Designing an antibody Fv against a phage antirepressor domain

The target, a phage antirepressor N-terminal domain-containing protein from Escherichia coli: MNSIAILEAVNTSYVPFNGQQIITAMAAGVAYVAMKPIVENLGMSWSTQQTKLMKQISKFNCVHMNMVAADGKLRKLLCLPLEKLSGWLFSINPEKVRA

The starting Fv: VH: QVQLQQPGTELVKPGASVKLSCKASGYTYTPYMMHWVKQRPGQGLEWIGHIWVGSGITNYNEKFKRMATLTVDKSSSTAYMQLSSLTSEDSAVYYCARETPIPNLDDFYWGQGTSVTVSS VL: EIQMTQTTSSLSASLGDRVTISCRASQDVELALNWYQQKPDGTVKLLIYYAMILHSGVPSRFSGSGSGTDYSLTISNLEQEDIATYFCQQEYDAPNTFGGGTKLEIK

A model of the two together, with the target as the first chain:
Amino acid sequence: MNSIAILEAVNTSYVPFNGQQIITAMAAGVAYVAMKPIVENLGMSWSTQQTKLMKQISKFNCVHMNMVAADGKLRKLLCLPLEKLSGWLFSINPEKVRA
Amino acid sequence: QVQLQQPGTELVKPGASVKLSCKASGYTYTPYMMHWVKQRPGQGLEWIGHIWVGSGITNYNEKFKRMATLTVDKSSSTAYMQLSSLTSEDSAVYYCARETPIPNLDDFYWGQGTSVTVSS
Amino acid sequence: EIQMTQTTSSLSASLGDRVTISCRASQDVELALNWYQQKPDGTVKLLIYYAMILHSGVPSRFSGSGSGTDYSLTISNLEQEDIATYFCQQEYDAPNTFGGGTKLEIK
Repeated sequence: MNSIAILEAVNTSYVPFNGQQIITAMAAGVAYVAMKPIVENLGMSWSTQQTKLMKQISKFNCVHMNMVAADGKLRKLLCLPLEKLSGWLFSINPEKVRA
Repeated sequence: QVQLQQPGTELVKPGASVKLSCKASGYTYTPYMMHWVKQRPGQGLEWIGHIWVGSGITNYNEKFKRMATLTVDKSSSTAYMQLSSLTSEDSAVYYCARETPIPNLDDFYWGQGTSVTVSS
Repeated sequence: EIQMTQTTSSLSASLGDRVTISCRASQDVELALNWYQQKPDGTVKLLIYYAMILHSGVPSRFSGSGSGTDYSLTISNLEQEDIATYFCQQEYDAPNTFGGGTKLEIK
């Protein structure tokens, strides 16, 4: 369980995805991504998509993680495993994956 | 099962300091958040702050920042809150609450609270 | 700082009833909203975290709902052991403020 300790407040990285930088953190050898910036960069309603993700927690292995947000504050953020991100993107609008 | 052990009562004089303890048992994980919460008699709950035990990083409610100091002793699995310059308004029950931010671990538990009485 | 309001300070209901306790935040807290039960002896337990996820060991008659600024705790099939004060708390931003509490009594 030692790798879970790396999720403390200072464990945020930026990773290129679909022409944008996304916020990631590692837990137990799995990379996770904060979903709010991704949803908003796609021009979608965070409140709507957050509600949908909460109904699909088991499908996407969603978790709530304490991460350092863009404003430098510690926040509980809804996250997905990075490996699930493309599948999520396809599930919401298949046409957005055309690039 | 997590147990958080807090002393039951502390009696202190106005202007003095007190250091409240919260000892965790039954856990092997070091990185967790310990929250501290104040409740005056017959009143609601006030969040004082939290400390990340692994890193020592703290967040405080500004209302308490000048009187409360959160620390941790990892070797004894004990978190501490020092309250300084106490007045009668600081008479309250003080809870600790442990939160582990690990996915799939459902670990969020409260201590029984320490009743602090500030009287001359 | 984010203000959390529970407009109902006390509530009376009968055994077997369904009750709903409301909590309003002064800004969007993005589901970072917990519900706690405080028994008359002072014992505090987490019931619901992240607005709708039931904490382990909590009876399924408890449920949470809401989004944005408006959240609710629902207790179905009310039982004697549910006599308690219920608090919401936001964990979106520090200070992680609590609502004022709703005291539930069985009439």

Numbering is sequential along each chain, and binder residues are marked heavy or light. Every structure and outcome here comes from computation, and no affinity has been measured.

At the starting site, acidic binder residues meet basic target residues: light Glu30 pairs with Lys36, light Asp93 with Lys73 and Arg75, and light Glu91 and heavy Glu99 with Lys76. Light Leu31, Tyr50, Met52 and Ile53 gather around target Met54, while the heavy loops reach target Ile4, Ala5, Glu8, Val63, Asn66 and Leu74. Each trial modifies the reference, the best design so far.

Trial 1. Is the light Asp93Arg variant predicted to lose affinity for the target?

Result: Yes, predicted affinity falls, and the reference stands. The CDR-L3 aspartate forms salt bridges with target Lys73 and Arg75, whereas the variant cannot be placed reliably. Arginine probably turns that attraction into repulsion.

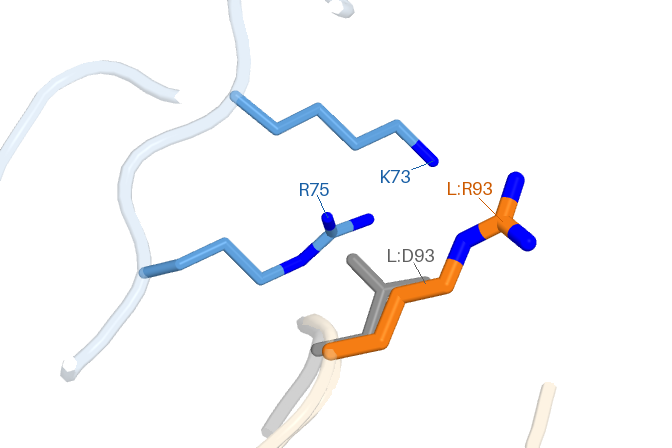
Light Asp93Arg, overlaid on the reference pose near target Lys73 and Arg75, with the old side chain gray, the new one orange and target residues blue. Only one of the repeated predictions is pictured each time, with dashes for its possible hydrogen bonds; the text counts only contacts that most of the models share.

Trial 2. Does heavy Ile102Trp + light Tyr50Gln + light Glu91Gln make the binder stick better in the model?

Result: No, modelled binding worsens, and the changes are dropped. In the reference, heavy Ile102 touches target Ile4, light Tyr50 meets target Gln50, Met54 and His64, and light Glu91 pairs with target Lys76. The variant has no dependable pose; added bulk, a missing ring or a missing charge could each contribute.

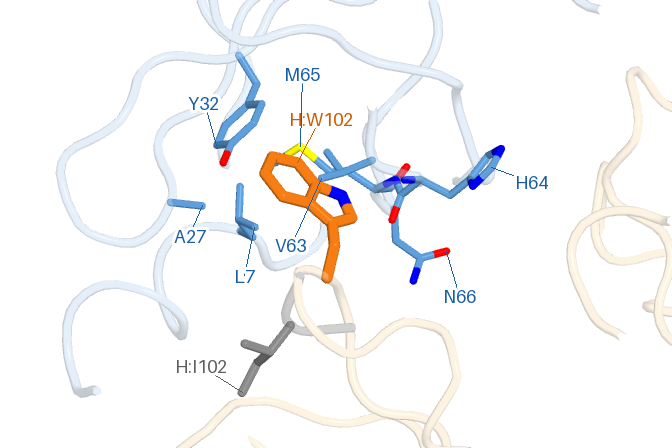
Heavy Ile102Trp, overlaid on the reference pose with target Leu7, Tyr32 and Val63 through Asn66.

Trial 3. Should light Leu31Pro + light Ile53Leu be considered a predicted gain-of-binding variant?

Result: No, it is predicted to lose binding and is discarded. Light Leu31 rests against target Gln50 and Met54, and light Ile53 against Met54 and Ile57. The new contacts are uncertain, but proline may distort CDR-L1, and leucine's different branching may fit this helix less well.

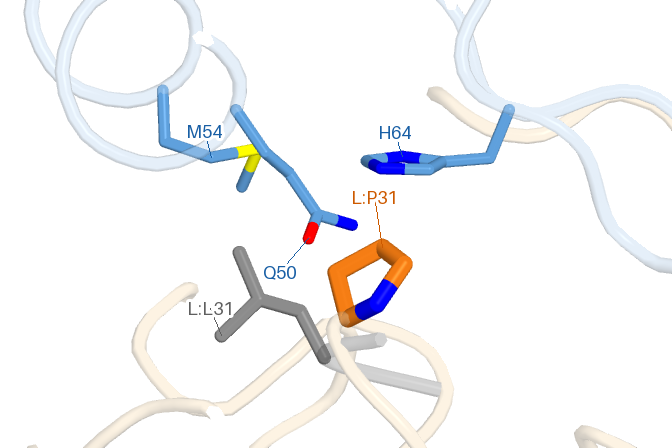
Light Leu31Pro, overlaid on the reference pose with target Gln50, Met54 and His64.

Trial 4. For heavy Ile57Ala, which way does computed binding move, if at all?

Result: Upward, and this variant becomes the reference. Neither side chain at this CDR-H2 position holds a steady contact with the target. The pose shifts, but local contacts do not explain the gain.

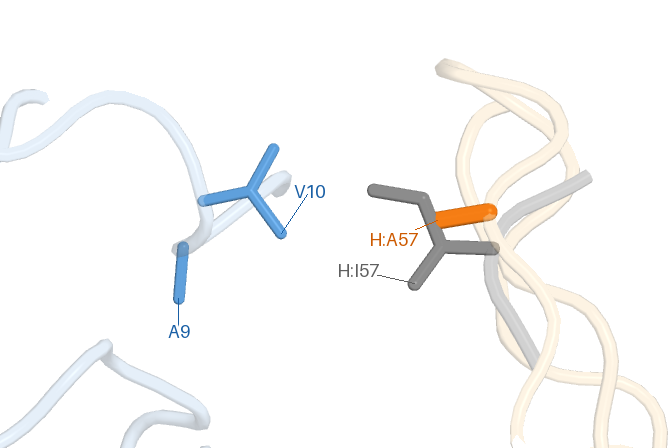
Heavy Ile57Ala, with target Ala9 and Val10.

Trial 5. Is heavy Ala57Asn expected to lose affinity?

Result: Yes, a loss is expected, so alanine stays. It has no stable target contact to give up, and the asparagine variant cannot be positioned with confidence, leaving the cause unclear.

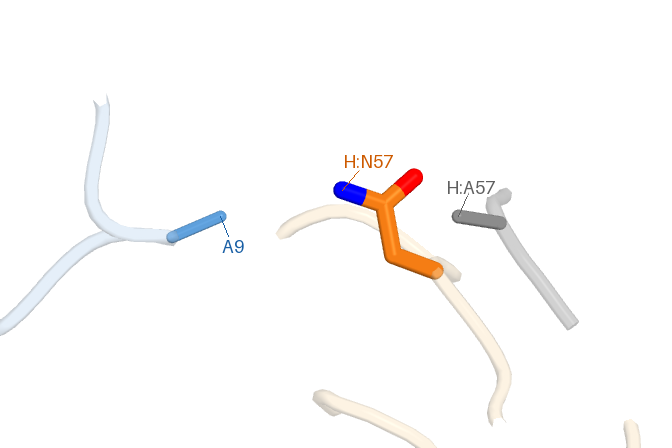
Heavy Ala57Asn, with target Ala9.

Trial 6. Does heavy Tyr27Ile + heavy Thr30Ile + light Tyr50Phe tighten predicted binding?

Result: No, predicted binding weakens, and the reference holds. Heavy position 27 stays out of contact, while heavy Ile30 packs against target Ala5, which threonine only grazes. Light Phe50 keeps target Met54 and His64 and adds Leu78, but lacks the hydroxyl for the hydrogen bond to target Gln50. That loss may outweigh the extra packing, although it is not tested alone.

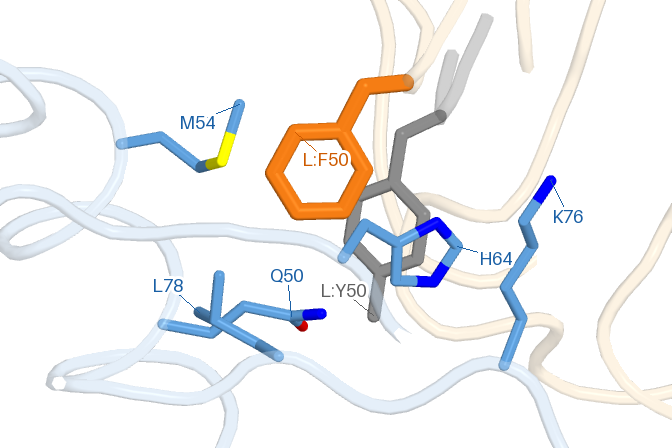
Light Tyr50Phe, with target Gln50, Met54, His64 and Leu78.

Trial 7. Should heavy Pro101Val + heavy Pro103Tyr + light Asp93Glu count as a computed gain of binding?

Result: Yes, the computed gain is large, and all three changes enter the reference. In CDR-H3, heavy Pro103 lies against target Tyr32, whereas the new tyrosine meets target Asn2 and Ser3 and hydrogen-bonds to the Met1 backbone. Heavy position 101 goes from brushing target His64 to brushing Ala5 and Ile6. Light Glu93 keeps its charge on a longer side chain, and the salt bridge moves from target Lys73 to Arg75.

The pose also shifts. Heavy Asn59 reaches target Leu74, light Tyr92 gains a backbone hydrogen bond with target Lys76, light Tyr50 switches its hydrogen bond from target Gln50 to His64, and light Ile53 leaves target Met54 and Ile57. The benefit may come from this whole rearrangement.

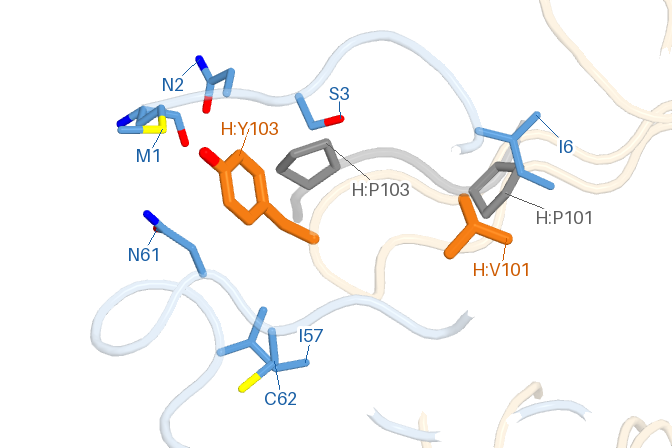
Heavy Pro103Tyr + heavy Pro101Val, with the old binder overlaid on the new pose near target Met1, Asn2, Ser3 and Ile6.

Trial 8. For heavy Ser55Arg + light Tyr92Asn, what is the direction of any predicted change in binding?

Result: Steeply downward in the prediction, so neither is kept. Heavy Ser55 hydrogen-bonds to target Glu8, but arginine, despite its complementary charge, lies against Ala9 in a shifted pose. Light Asn92 loses the tyrosine's packing on target Arg75 and its backbone bond with Lys76. Either loss could matter.

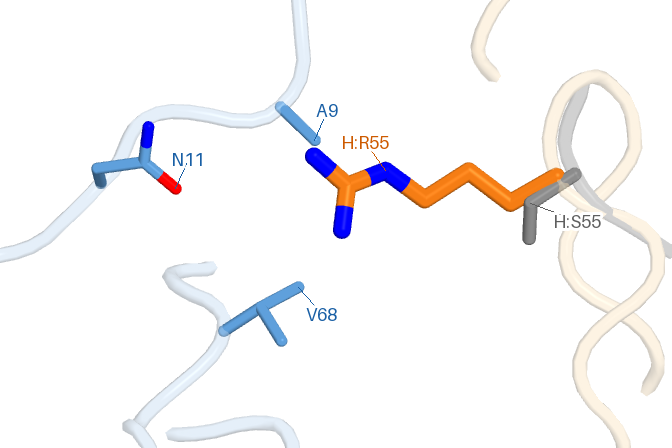
Heavy Ser55Arg, with the old binder overlaid on the new pose near target Ala9, Asn11 and Val68.

Trial 9. Does heavy Pro31Leu + heavy Tyr103Arg + light Glu93Pro lose modelled affinity?

Result: Yes, modelled affinity drops sharply, and the reference remains. Heavy Pro31 only grazes target Ile6, but heavy Tyr103 holds the target's N-terminus and light Glu93 pairs with target Arg75. Removing that ring and that charge is a plausible cause, though no trustworthy pose shows the new contacts.

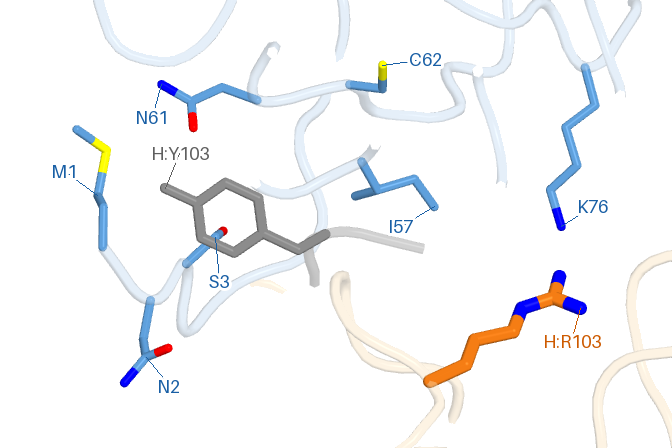
Heavy Tyr103Arg, overlaid on the reference pose with target Met1, Asn2 and Ser3.

Trial 10. Is heavy Ala57Asn + heavy Thr100Arg + light Glu91Ser expected to make the binder stick better?

Result: Yes, expected binding improves, giving a new reference. Heavy Asn57 hydrogen-bonds to target Glu8, which alanine scarcely reaches. Heavy Arg100 skims target Ile6, much as threonine does, and light Ser91 replaces a salt bridge to target Lys76 with a hydrogen bond. The same asparagine is unfavorable in trial 5, so its value may depend on the newer pose or on its companion changes.

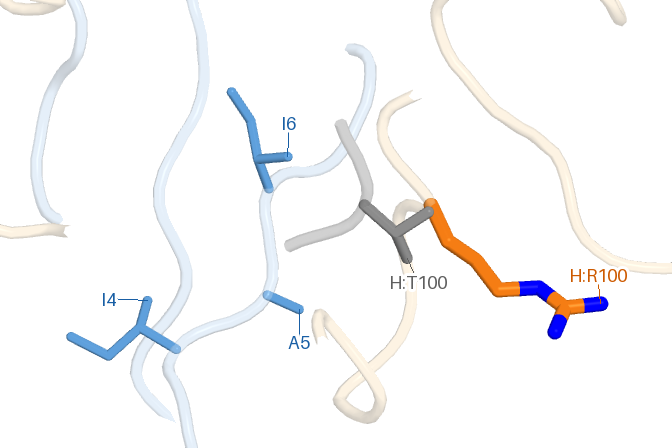
Heavy Thr100Arg, with target Ile4, Ala5 and Ile6.

Trial 11. Is heavy Asn57Lys + heavy Val101Trp + light Tyr50Asn a gain-of-binding variant in the model?

Result: No, it loses modelled binding and is set aside. Heavy Trp101 extends valine's contact with target Leu7 to Ala5 and Ile6. However, heavy Lys57 forfeits the hydrogen bond to target Glu8, and light Asn50 keeps target Met54 but loses His64. The added packing apparently fails to compensate.

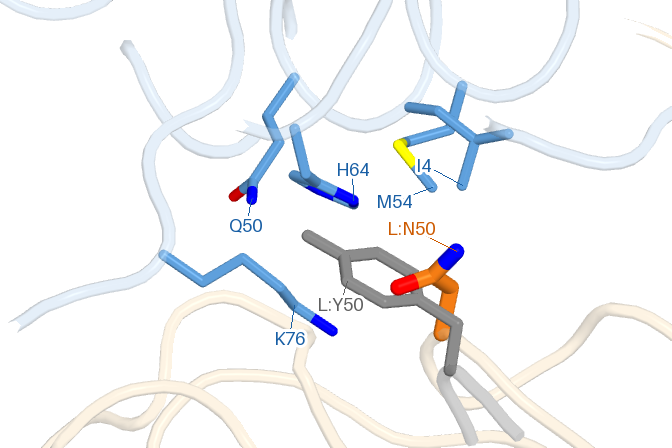
Light Tyr50Asn, with target Gln50, Met54 and His64.

Trial 12. For heavy Ser55Asp + heavy Val101Pro + light Tyr50Arg, which way does computed binding go?

Result: Far downward by computation, leaving the reference unchanged. No reliable pose emerges. Heavy Asp55 may repel target Glu8, the serine's partner; heavy Pro101 may disturb packing on target Leu7; and light Arg50 puts a charge where a ring covers target Met54 and His64.

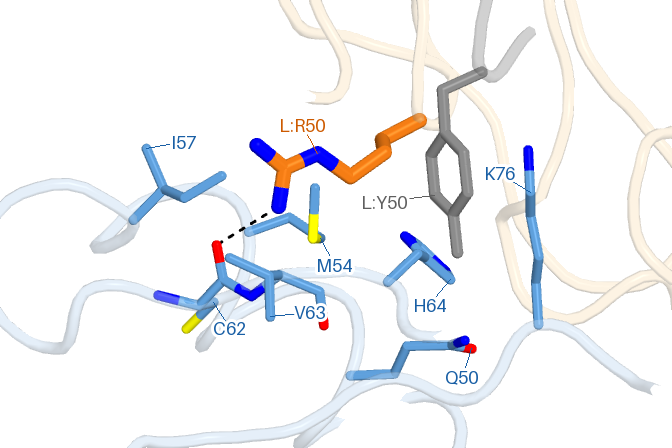
Light Tyr50Arg, overlaid on the reference pose with target Gln50, Met54, Ile57 and His64.

Trial 13. Is heavy Tyr29Phe + heavy Leu105Pro predicted to lose affinity?

Result: Yes, predicted affinity declines, and both changes are dropped. Neither position steadily touches the target before or after. Yet the pose moves, heavy Trp52 leaves target Leu7, and heavy Ser55 and Asn57 lose their hydrogen bonds to target Glu8. This suggests an indirect effect through loop shape.

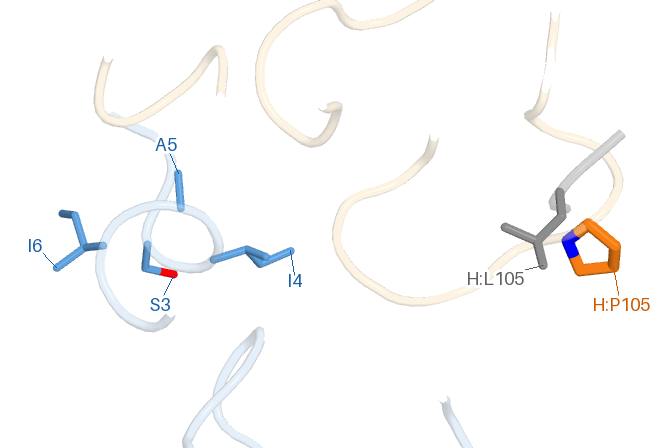
Heavy Leu105Pro, with target Ser3 through Ile6.

Trial 14. Does heavy Trp52Tyr + light Tyr49Leu give the binder a better modelled grip?

Result: Yes, modelled binding improves, and both changes are kept. The smaller heavy Tyr52 retains target Glu8 but releases Ile6 and Leu7. In the framework, light Leu49 gives up a hydrogen bond to target Ser3, and light Ser91 in CDR-L3 loses its bond to target Lys76. Meanwhile, heavy Asn104 gains hydrogen bonds to target Asn61 and the Cys62 backbone, which may outweigh those losses.

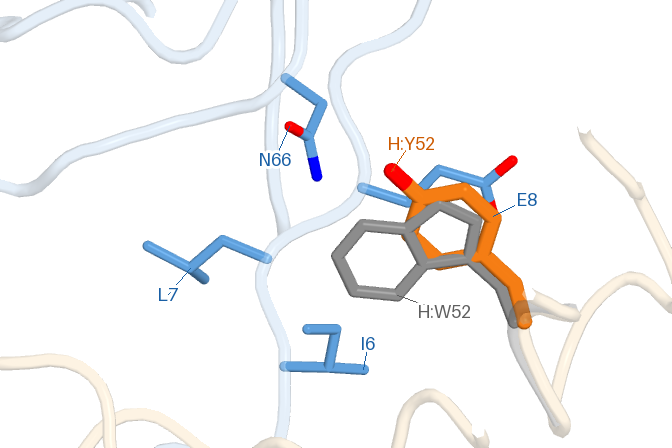
Heavy Trp52Tyr, with target Ile6, Leu7, Glu8 and Asn66.

Trial 15. Should heavy Glu99Leu + heavy Asn104Leu + light Ala94Ser be classed as a predicted gain of binding?

Result: No, the predicted loss is large, and the reference stands. Heavy Leu99 trades a salt bridge with target Lys76 for packing on Ile6. Heavy Leu104 leaves target Ile57, Asn61 and Cys62 for Met1, while light Ser94 preserves the contacts with target Leu74. As the pose shifts, heavy Asp106 also loses target Lys76, and heavy Val101 its backbone bond with target Ala5. The likely problem is that leucine cannot replace these polar side chains.

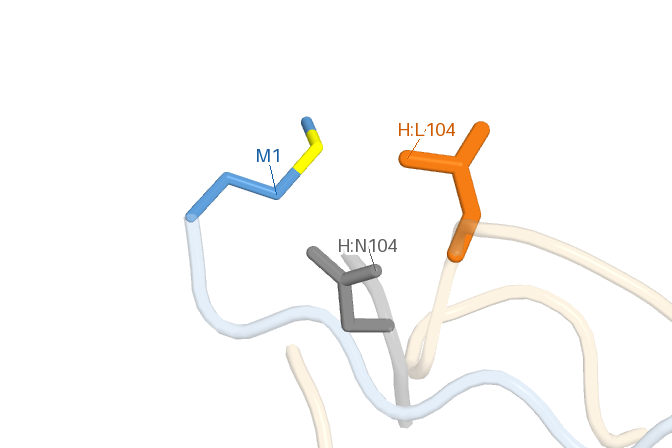
Heavy Asn104Leu, with the old binder overlaid on the new pose near target Met1.

The best design comes from trial 14 and is predicted to bind far better than the start: VH: QVQLQQPGTELVKPGASVKLSCKASGYTYTPYMMHWVKQRPGQGLEWIGHIYVGSGNTNYNEKFKRMATLTVDKSSSTAYMQLSSLTSEDSAVYYCARERVIYNLDDFYWGQGTSVTVSS VL: EIQMTQTTSSLSASLGDRVTISCRASQDVELALNWYQQKPDGTVKLLILYAMILHSGVPSRFSGSGSGTDYSLTISNLEQEDIATYFCQQSYEAPNTFGGGTKLEIK

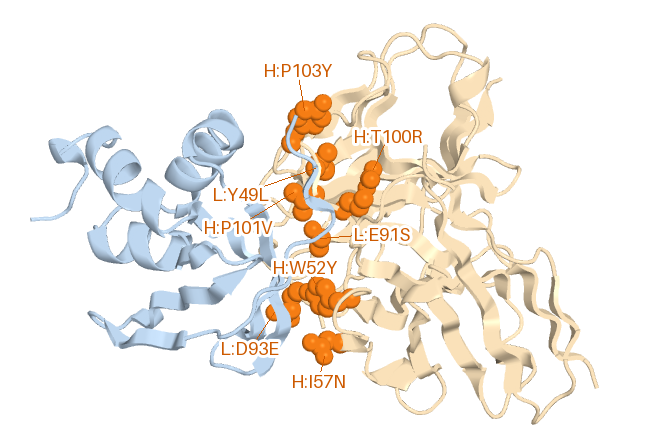
The final complex, with the target pale blue, the binder pale orange and side chains that differ from the start as orange spheres.

This design carries heavy Trp52Tyr + Ile57Asn + Thr100Arg + Pro101Val + Pro103Tyr and light Tyr49Leu + Glu91Ser + Asp93Glu. Its interface is confidently predicted, although most changes arrive in groups and cannot be credited individually.

The predictions favor acids facing the target's basic residues: light Glu30 at Lys36, light Glu93 at Arg75, and heavy Glu99 and Asp106 at Lys76. They favor compact, neutral hydrogen-bonding side chains, with heavy Ser55 and Asn57 at target Glu8 and heavy Asn104 at target Asn61 and Cys62. Tyrosine suits light position 50, over target Met54 and His64, and light position 92, against target Arg75. Backbone hydrogen bonds from heavy Val101 and light Tyr92 and Ala94 secure the target's strands.

The predictions argue against a positive charge at light position 93. Less directly, they discourage charges at heavy positions 55 and 57, new prolines in the loops, replacing light Tyr50, and trading established polar contacts for hydrophobic packing.